# Reading a minibinder's interface with a DUF7683 domain

The binder covers a patch of strands and adjoining loops on a DUF7683 domain-containing protein, where acidic side chains lie among hydrophobic ones. It is a helical minibinder of 86 residues.

Target sequence: MKYIIEVFEKESELVVFEVNLPEGSDSQLAQIMGWSVPQRGDEGYDLTTSQAAAIEALAGKQFYDSNHVFQLTCNVD

Starting binder: GEDEDDTFLRAKRLFLSILDRGDPTESFFRNRLRFKRYFQKLSGLSNDEIDEALDELEEIVEEAKNDEDYEDAEEAFEEILERVLQ

A model of the two together, with the target as the first chain:
Amino acid sequence: MKYIIEVFEKESELVVFEVNLPEGSDSQLAQIMGWSVPQRGDEGYDLTTSQAAAIEALAGKQFYDSNHVFQLTCNVD
Amino acid sequence: GEDEDDTFLRAKRLFLSILDRGDPTESFFRNRLRFKRYFQKLSGLSNDEIDEALDELEEIVEEAKNDEDYEDAEEAFEEILERVLQ
């Protein structure tokens, strides 16, 4: 499973940036997102501020700002 | 690379997956931005043109749910994708 953070402009809703998450993040993301079932690879989740902060720590990268919309997407390899 | 062909297949797989959900209309709403991203990557369309294609796609999903006829929905989706690629 490939996990990507997608960053959208609020007004246009166009994607402007993407962050690839580390391989093997499945169990950490399940804990952060509260998933009780395996992901299928067709999911997109809007992130809360606390979820975004936890994912920044997981990725070792800062990407969050209050001027954009952030989705965590699950993608089949 | 990870290529317009790859993005096309991902968009098609996402659409078929949405039709397989218990509430395809709700699932489409939750994934509207993913479709917008795919259309943005696949085309040179303006933001307004992409939004029109997404509104059309939403109507296809609603009709498929109401009529329980997903065969026509898949064909209609592929026609939208082909138009977006031009």

Every structure and every verdict here comes from prediction, and no affinity has been measured. Each mutant is compared with the parent sequence, the best design up to that point. Residues belong to the binder unless identified as the target's.

## Helix 2 and its neighbors

Asp20 forms a salt bridge with target Arg40, while Arg37 pairs with target Glu6 and Glu18 and rests against target Val15. What does Asp20Glu + Arg37Phe do?

Result: A predicted loss, with no reliable binding pose. Glutamate keeps its charge, so the likelier cause is an uncharged ring facing the acidic pair.

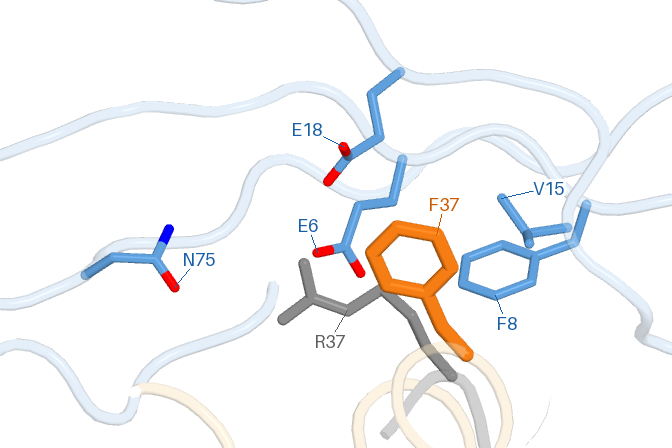
Arg37Phe near target Glu6, Val15 and Glu18, with the old side chain gray, the new one orange and target residues blue. Only one of the repeated predictions is pictured each time, with dashes for its possible hydrogen bonds; the text counts only contacts that most of the models share.

Leu33 sits against target Phe8, Glu13 and Gln71. How does Leu33Ser + Arg37Asn fare, given that it also replaces the partner of target Glu6 and Glu18?

Result: This is expected to be a weaker binder, and its placement is uncertain. Serine offers little hydrophobic surface and asparagine no charge, so either could be responsible.

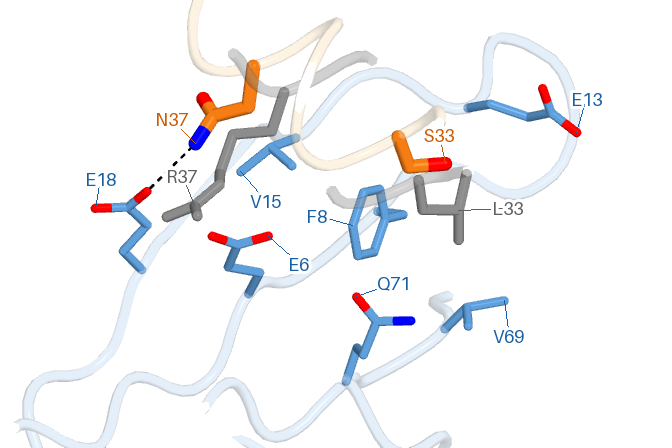
Leu33Ser + Arg37Asn near target Glu6, Phe8, Glu13, Glu18 and Gln71.

Arg32 makes a salt bridge to target Glu13, which Leu33 also touches. What follows from Arg32Leu + Leu33Gly?

Result: Binding is predicted to weaken, and no clear pose emerges. Leucine cannot form that bridge, and glycine probably leaves a hollow beside target Phe8 while loosening the helix.

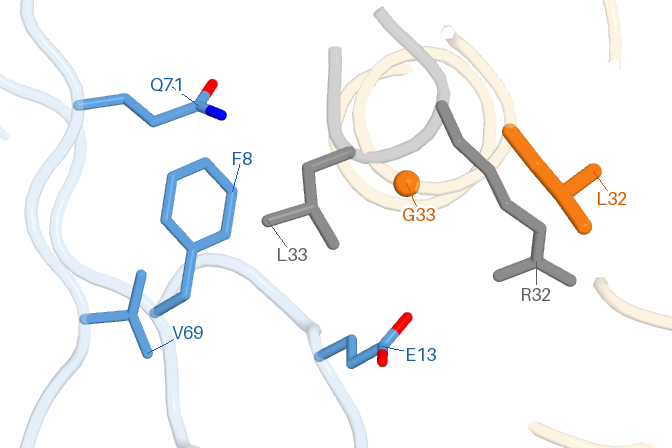
Arg32Leu + Leu33Gly near target Phe8, Glu13 and Gln71.

Glu2 grazes target Lys2. Asn47 lies against target Ser12 and Leu14 and hydrogen-bonds to that serine's backbone. Does Glu2Phe + Asn47Val matter?

Result: Predicted binding is essentially unchanged, and the parent sequence stays. Phe2 makes no lasting contact. Val47 keeps the packing without the hydrogen bond, suggesting that the bond is dispensable.

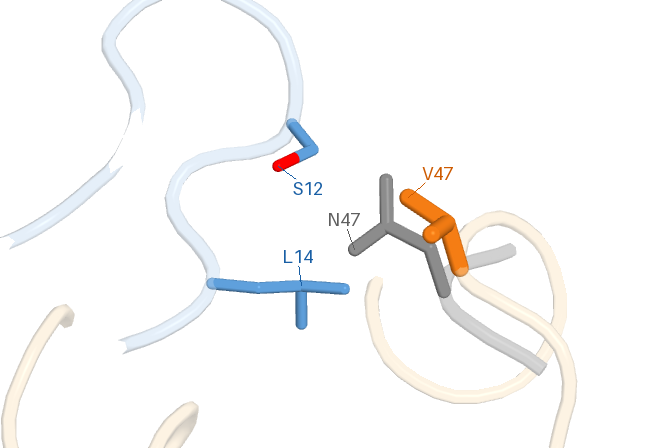
Asn47Val beside target Ser12 and Leu14.

Leu14 leans on target Asp42, and Leu33 on the patch around target Phe8. What about Leu14Ala + Leu33Ile?

Result: The pair brings a predicted loss and an uncertain pose. Alanine may be too small, or isoleucine's branch near the backbone may fit poorly despite its hydrophobicity.

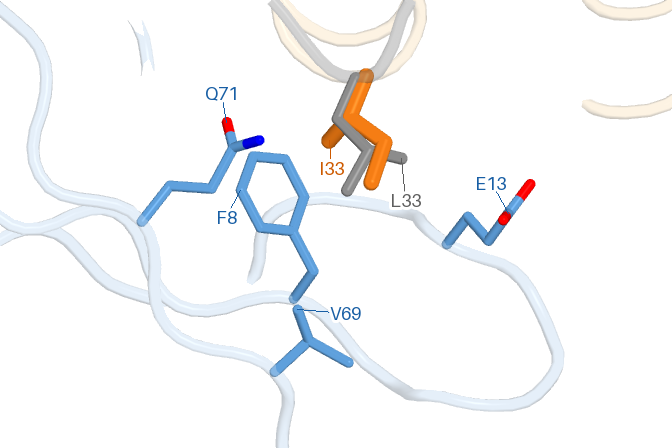
Leu33Ile, overlaid on the parent's pose, near target Phe8, Glu13 and Gln71.

## The target's chain ends and strands

Glu4 has no lasting target contact. Arg10 hydrogen-bonds to the backbone of target Val76 and lies near target Lys2, another positive charge. How does Glu4Arg + Arg10Glu compare?

Result: A predicted gain, making this the parent sequence. Arg4 stays clear of the target and Glu10 only brushes target Lys2, so relief of repulsion is a plausible reason. Ser17 and Asn31 also gain backbone-mediated hydrogen bonds to target Arg40 and Asp42, respectively.

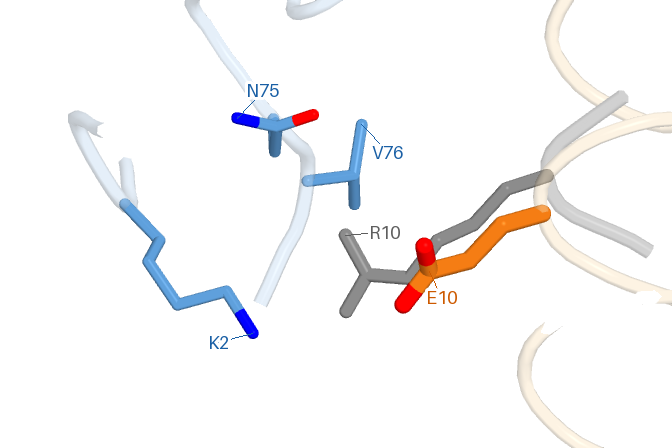
Arg10Glu near target Lys2, Asn75 and Val76.

Arg34 hydrogen-bonds to target Asn75 and the backbone of target Asp42, Glu43 and Cys74, and touches target Thr73. Arg37 pairs with target Glu6 and Glu18. What happens with Arg34Ser + Arg37His?

Result: The mutant is expected to bind more weakly and lacks a dependable pose. Serine is probably too short for that network, and mostly neutral histidine is a poor partner for glutamates.

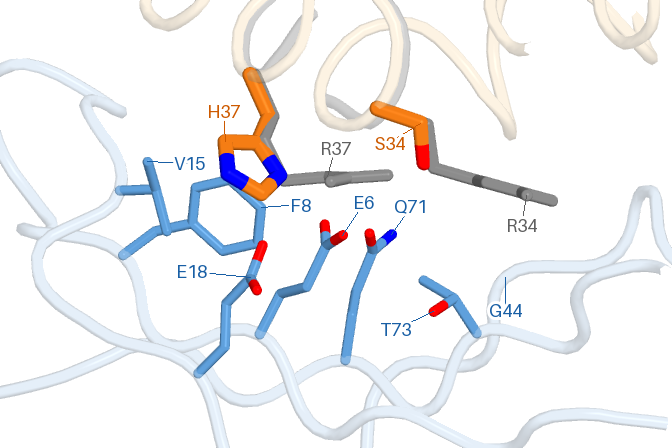
Arg34Ser + Arg37His near target Glu6, Glu18, Gln71 and Thr73.

Lys36 pairs with target Glu13, touches target Leu14 and hydrogen-bonds to the backbone of target Ser12. What if it changes along with Arg34 and its network, in Arg34Tyr + Lys36His?

Result: A large predicted loss follows, with no convincing pose. Rings probably cannot reproduce the reach and charge of these flexible side chains.

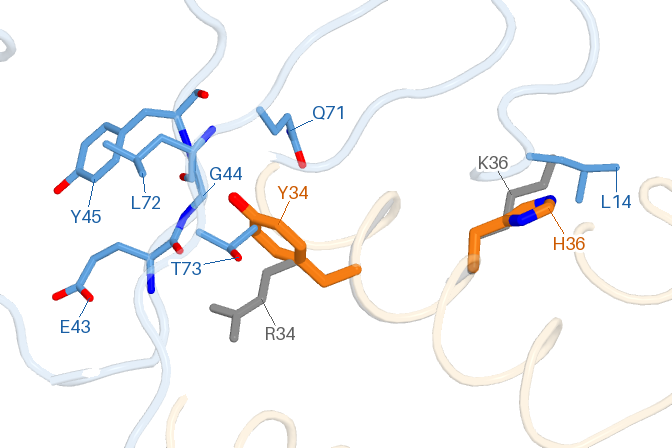
Arg34Tyr + Lys36His, overlaid on the parent's pose, near target Leu14, Glu43 and Thr73.

Arg13 rests on target Val76. Gln40 touches target Leu14 and hydrogen-bonds to the backbone of target Val15. What is the effect of Arg13Tyr + Gln40Ile?

Result: Expect a weaker binder, with its position unresolved. Isoleucine's side chain cannot make that hydrogen bond, though the tyrosine may share the blame.

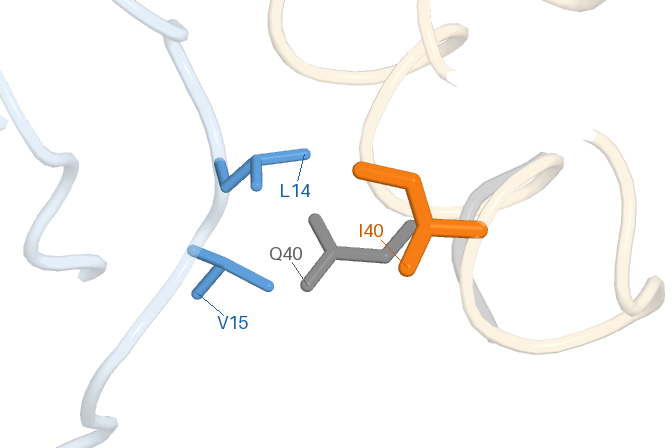
Gln40Ile beside target Leu14 and Val15.

## The target's loops and the patch between them

Glu10 brushes target Lys2. Arg21 lies against target Arg40 but forms salt bridges with target Asp42 and Glu43. Where does Glu10Arg + Arg21Asn lead?

Result: To a predicted loss. Arg10 regains its bond to target Val76 and touches target Asn75, but again sits near target Lys2. Asn21 loses steady contact, Asp20 loses its bridge to target Arg40, and Leu33 leaves target Gln71. Lost charge pairs and renewed repulsion may both contribute.

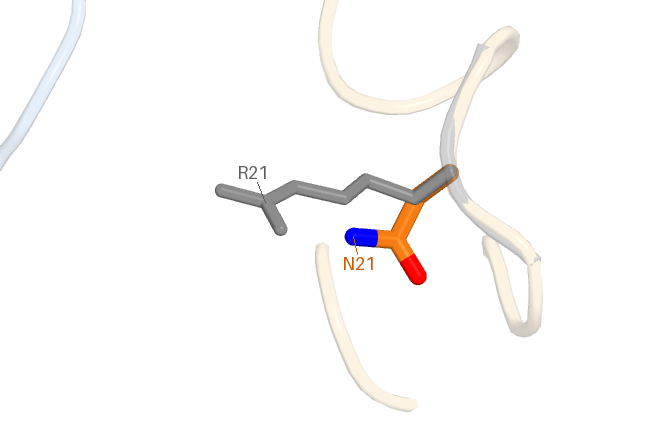
Arg21Asn, with the old binder overlaid on the new pose and no target residue close enough to draw.

Arg21 and Arg34 both engage target Asp42 and Glu43. How does Arg21Pro + Arg34Phe perform?

Result: It is expected to be a much weaker binder, and cannot be placed with confidence. Neither replacement supplies charge or hydrogen-bond donors, which this acidic stretch appears to need.

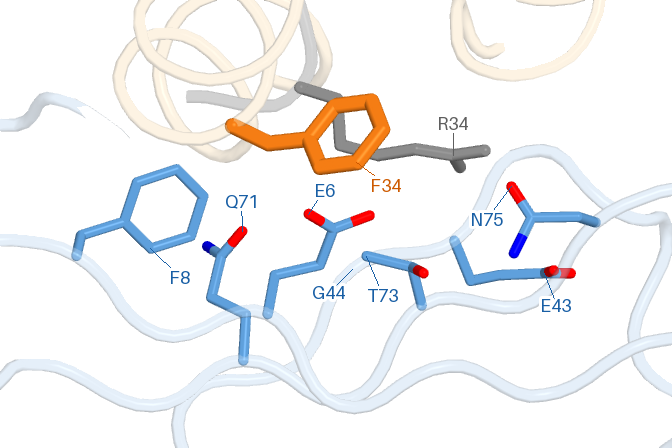
Arg34Phe, overlaid on the parent's pose, near target Glu43, Thr73 and Asn75.

Lys36 and Gln40 contact the target loop from Ser12 to Val15, including its backbone. What comes of Lys36Ala + Gln40Asn?

Result: The predicted loss is large and the pose uncertain. Alanine cannot pair with target Glu13, and asparagine's shorter amide may fall short of the backbone.

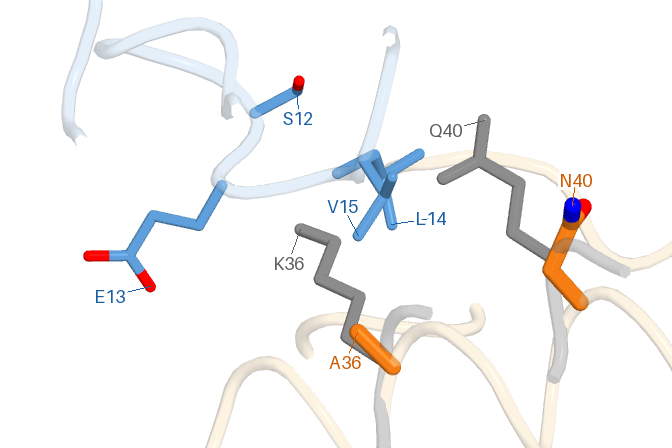
Lys36Ala + Gln40Asn beside target Ser12, Glu13, Leu14 and Val15.

Asn31 hydrogen-bonds to the backbone of target Asp42, and Leu33 meets target Phe8, Glu13 and Gln71. What does Asn31Glu + Leu33Arg bring?

Result: Far weaker predicted binding, without a trustworthy pose. Glutamate may be repelled by target Asp42, while arginine puts a charge into a partly hydrophobic site.

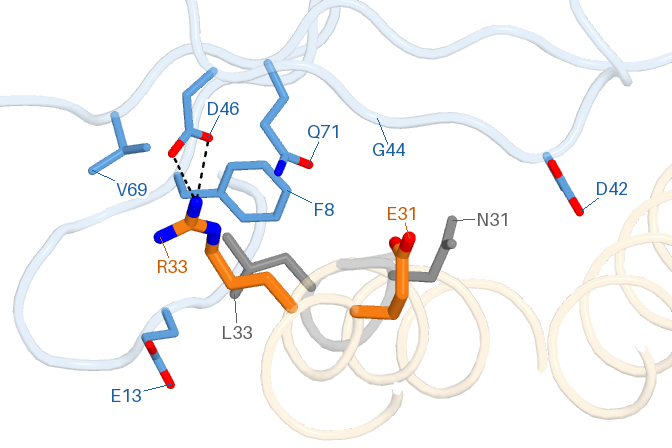
Asn31Glu + Leu33Arg near target Phe8, Glu13, Asp42 and Gln71.

Tyr38 only skims target Asn75, whereas Leu33 nestles against target Phe8. How does Leu33Phe + Tyr38Gly turn out?

Result: It gives a large predicted loss and no settled pose. Phenylalanine may crowd the site, and glycine may destabilize helix 2.

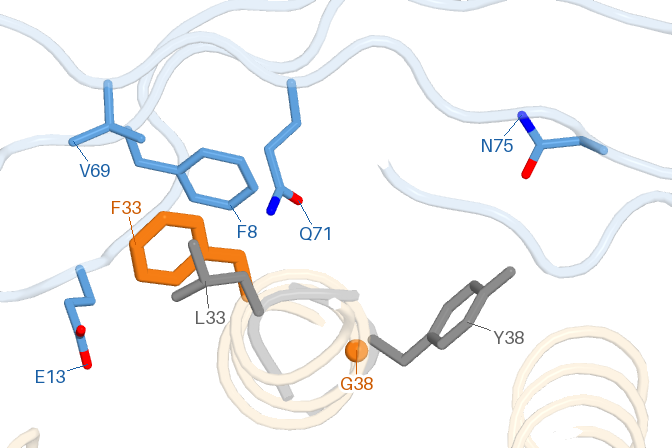
Leu33Phe + Tyr38Gly near target Phe8, Gln71 and Asn75.

Ser17 hydrogen-bonds to target Arg40 and Asp42, and Lys41 pairs with target Glu18. What is expected of Ser17Trp + Lys41Arg?

Result: A much weaker binder is predicted, with its placement in doubt. Arginine preserves the charge, so suspicion falls on tryptophan's bulk in a tight polar site.

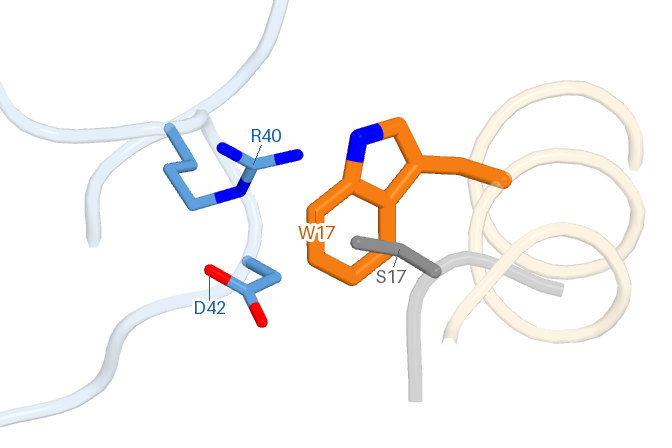
Ser17Trp beside target Arg40 and Asp42.

## Helix 1 and the contacts along helices 2 and 3

Leu14 touches target Asp42. Asn47 contacts target Ser12 and Leu14, with a hydrogen bond to the serine's backbone. What does Leu14Val + Asn47Ala do?

Result: The predicted gain is large, and this becomes the parent sequence. Both smaller residues keep their packing partners, though the bond at position 47 goes. Arg13 gains a hydrogen bond to the backbone of target Gly41, while Arg34 leaves target Thr73. Less bulk may let the binder seat better, but neither change can be credited alone.

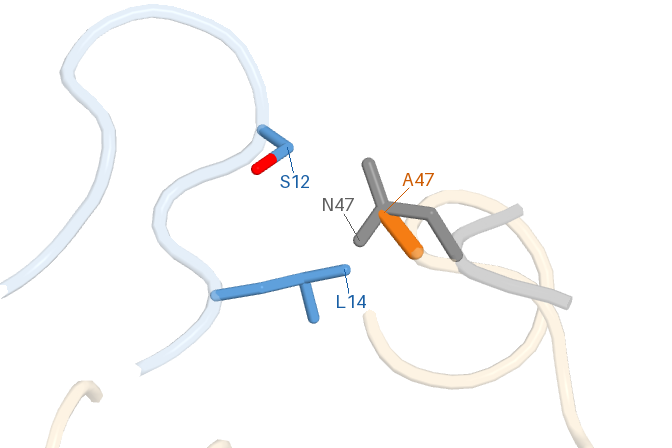
Asn47Ala beside target Ser12 and Leu14.

Glu10 now grazes target Asn75, and Arg13 reaches target Gly41 and Val76. How does Glu10Tyr + Arg13Ser compare?

Result: A predicted loss. Tyr10 lies against target Asn75 and hydrogen-bonds to the backbone of target Val76, but Ser13 has no lasting contact. The arginine's interactions may be worth more than the tyrosine's.

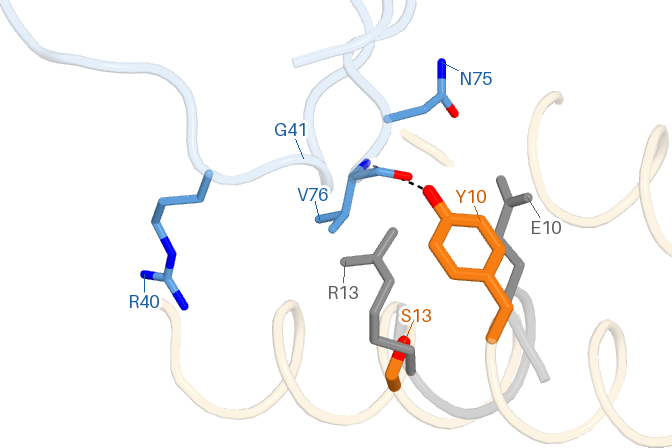
Glu10Tyr + Arg13Ser near target Gly41, Asn75 and Val76.

Arg30 makes glancing contact with target Gly44 and Gln71. Arg37 touches target Val15 and pairs with target Glu6 and Glu18. What about Arg30Asn + Arg37Lys?

Result: This is expected to be a stronger binder and takes over as the parent sequence. Lys37 keeps the packing and salt bridges, Asn30's backbone hydrogen-bonds to target Gln71, and Arg34 returns to target Thr73. Set against the earlier Phe, Asn and His mutants, this suggests that position 37 needs positive charge, although the gain could come from either change.

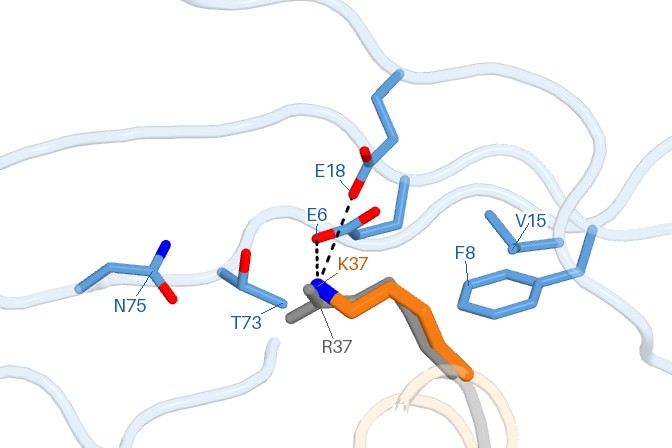
Arg37Lys near target Glu6, Val15 and Glu18.

Asp5 has no lasting target contact, while Ser17 hydrogen-bonds to target Arg40 and Asp42. What follows from Asp5Glu + Ser17Leu?

Result: The mutant shows a predicted loss. Glu5 remains out of contact. Leu17 touches target Asp42 and keeps its backbone bond to target Arg40, but the hydroxyl's bonds vanish, as do those from Arg13 to target Gly41 and Asn30 to target Gln71. As with tryptophan, a larger side chain seems ill suited here.

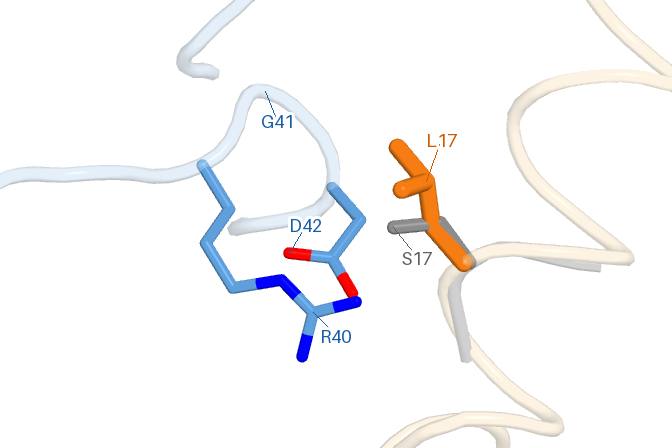
Ser17Leu near target Arg40, Gly41 and Asp42.

## What the target wants from a binder

The best design carries Glu4Arg + Arg10Glu + Leu14Val + Arg30Asn + Arg37Lys + Asn47Ala. Its interface is modelled with confidence, and it is expected to be a much stronger binder than the starting design.

Final binder: GEDRDDTFLEAKRVFLSILDRGDPTESFFNNRLRFKKYFQKLSGLSADEIDEALDELEEIVEEAKNDEDYEDAEEAFEEILERVLQ

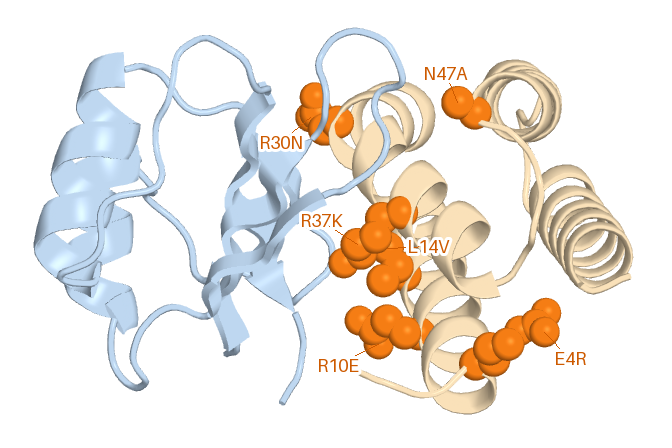
The final complex, with the target pale blue, the binder pale orange and the side chains that differ from the start as orange spheres.

Because changes came in pairs, preferences at single positions remain inferences. On helix 2, the predictions favor long, positive side chains facing the target's glutamates: Lys36 at target Glu13, and lysine or arginine at position 37 for target Glu6 and Glu18, with Lys41 alongside. They also favor keeping Leu33 against target Phe8, Gln40 at the backbone of target Val15, and Arg34 bonded to target Glu43, Cys74 and Asn75.

Around the target loop from Arg40 to Asp42, the favored arrangement is a small, polar Ser17, supported by Arg13, Asp20 and Arg21. Compact nonpolar residues, Val14 and Ala47, appear to suit their packing sites, and Asn30 and Asn31 add backbone-mediated hydrogen bonds.

The predictions argue against bulk at position 17, replacing Leu33 or Arg34, removing the charge at position 36 or 37, and placing arginine at position 10, near target Lys2.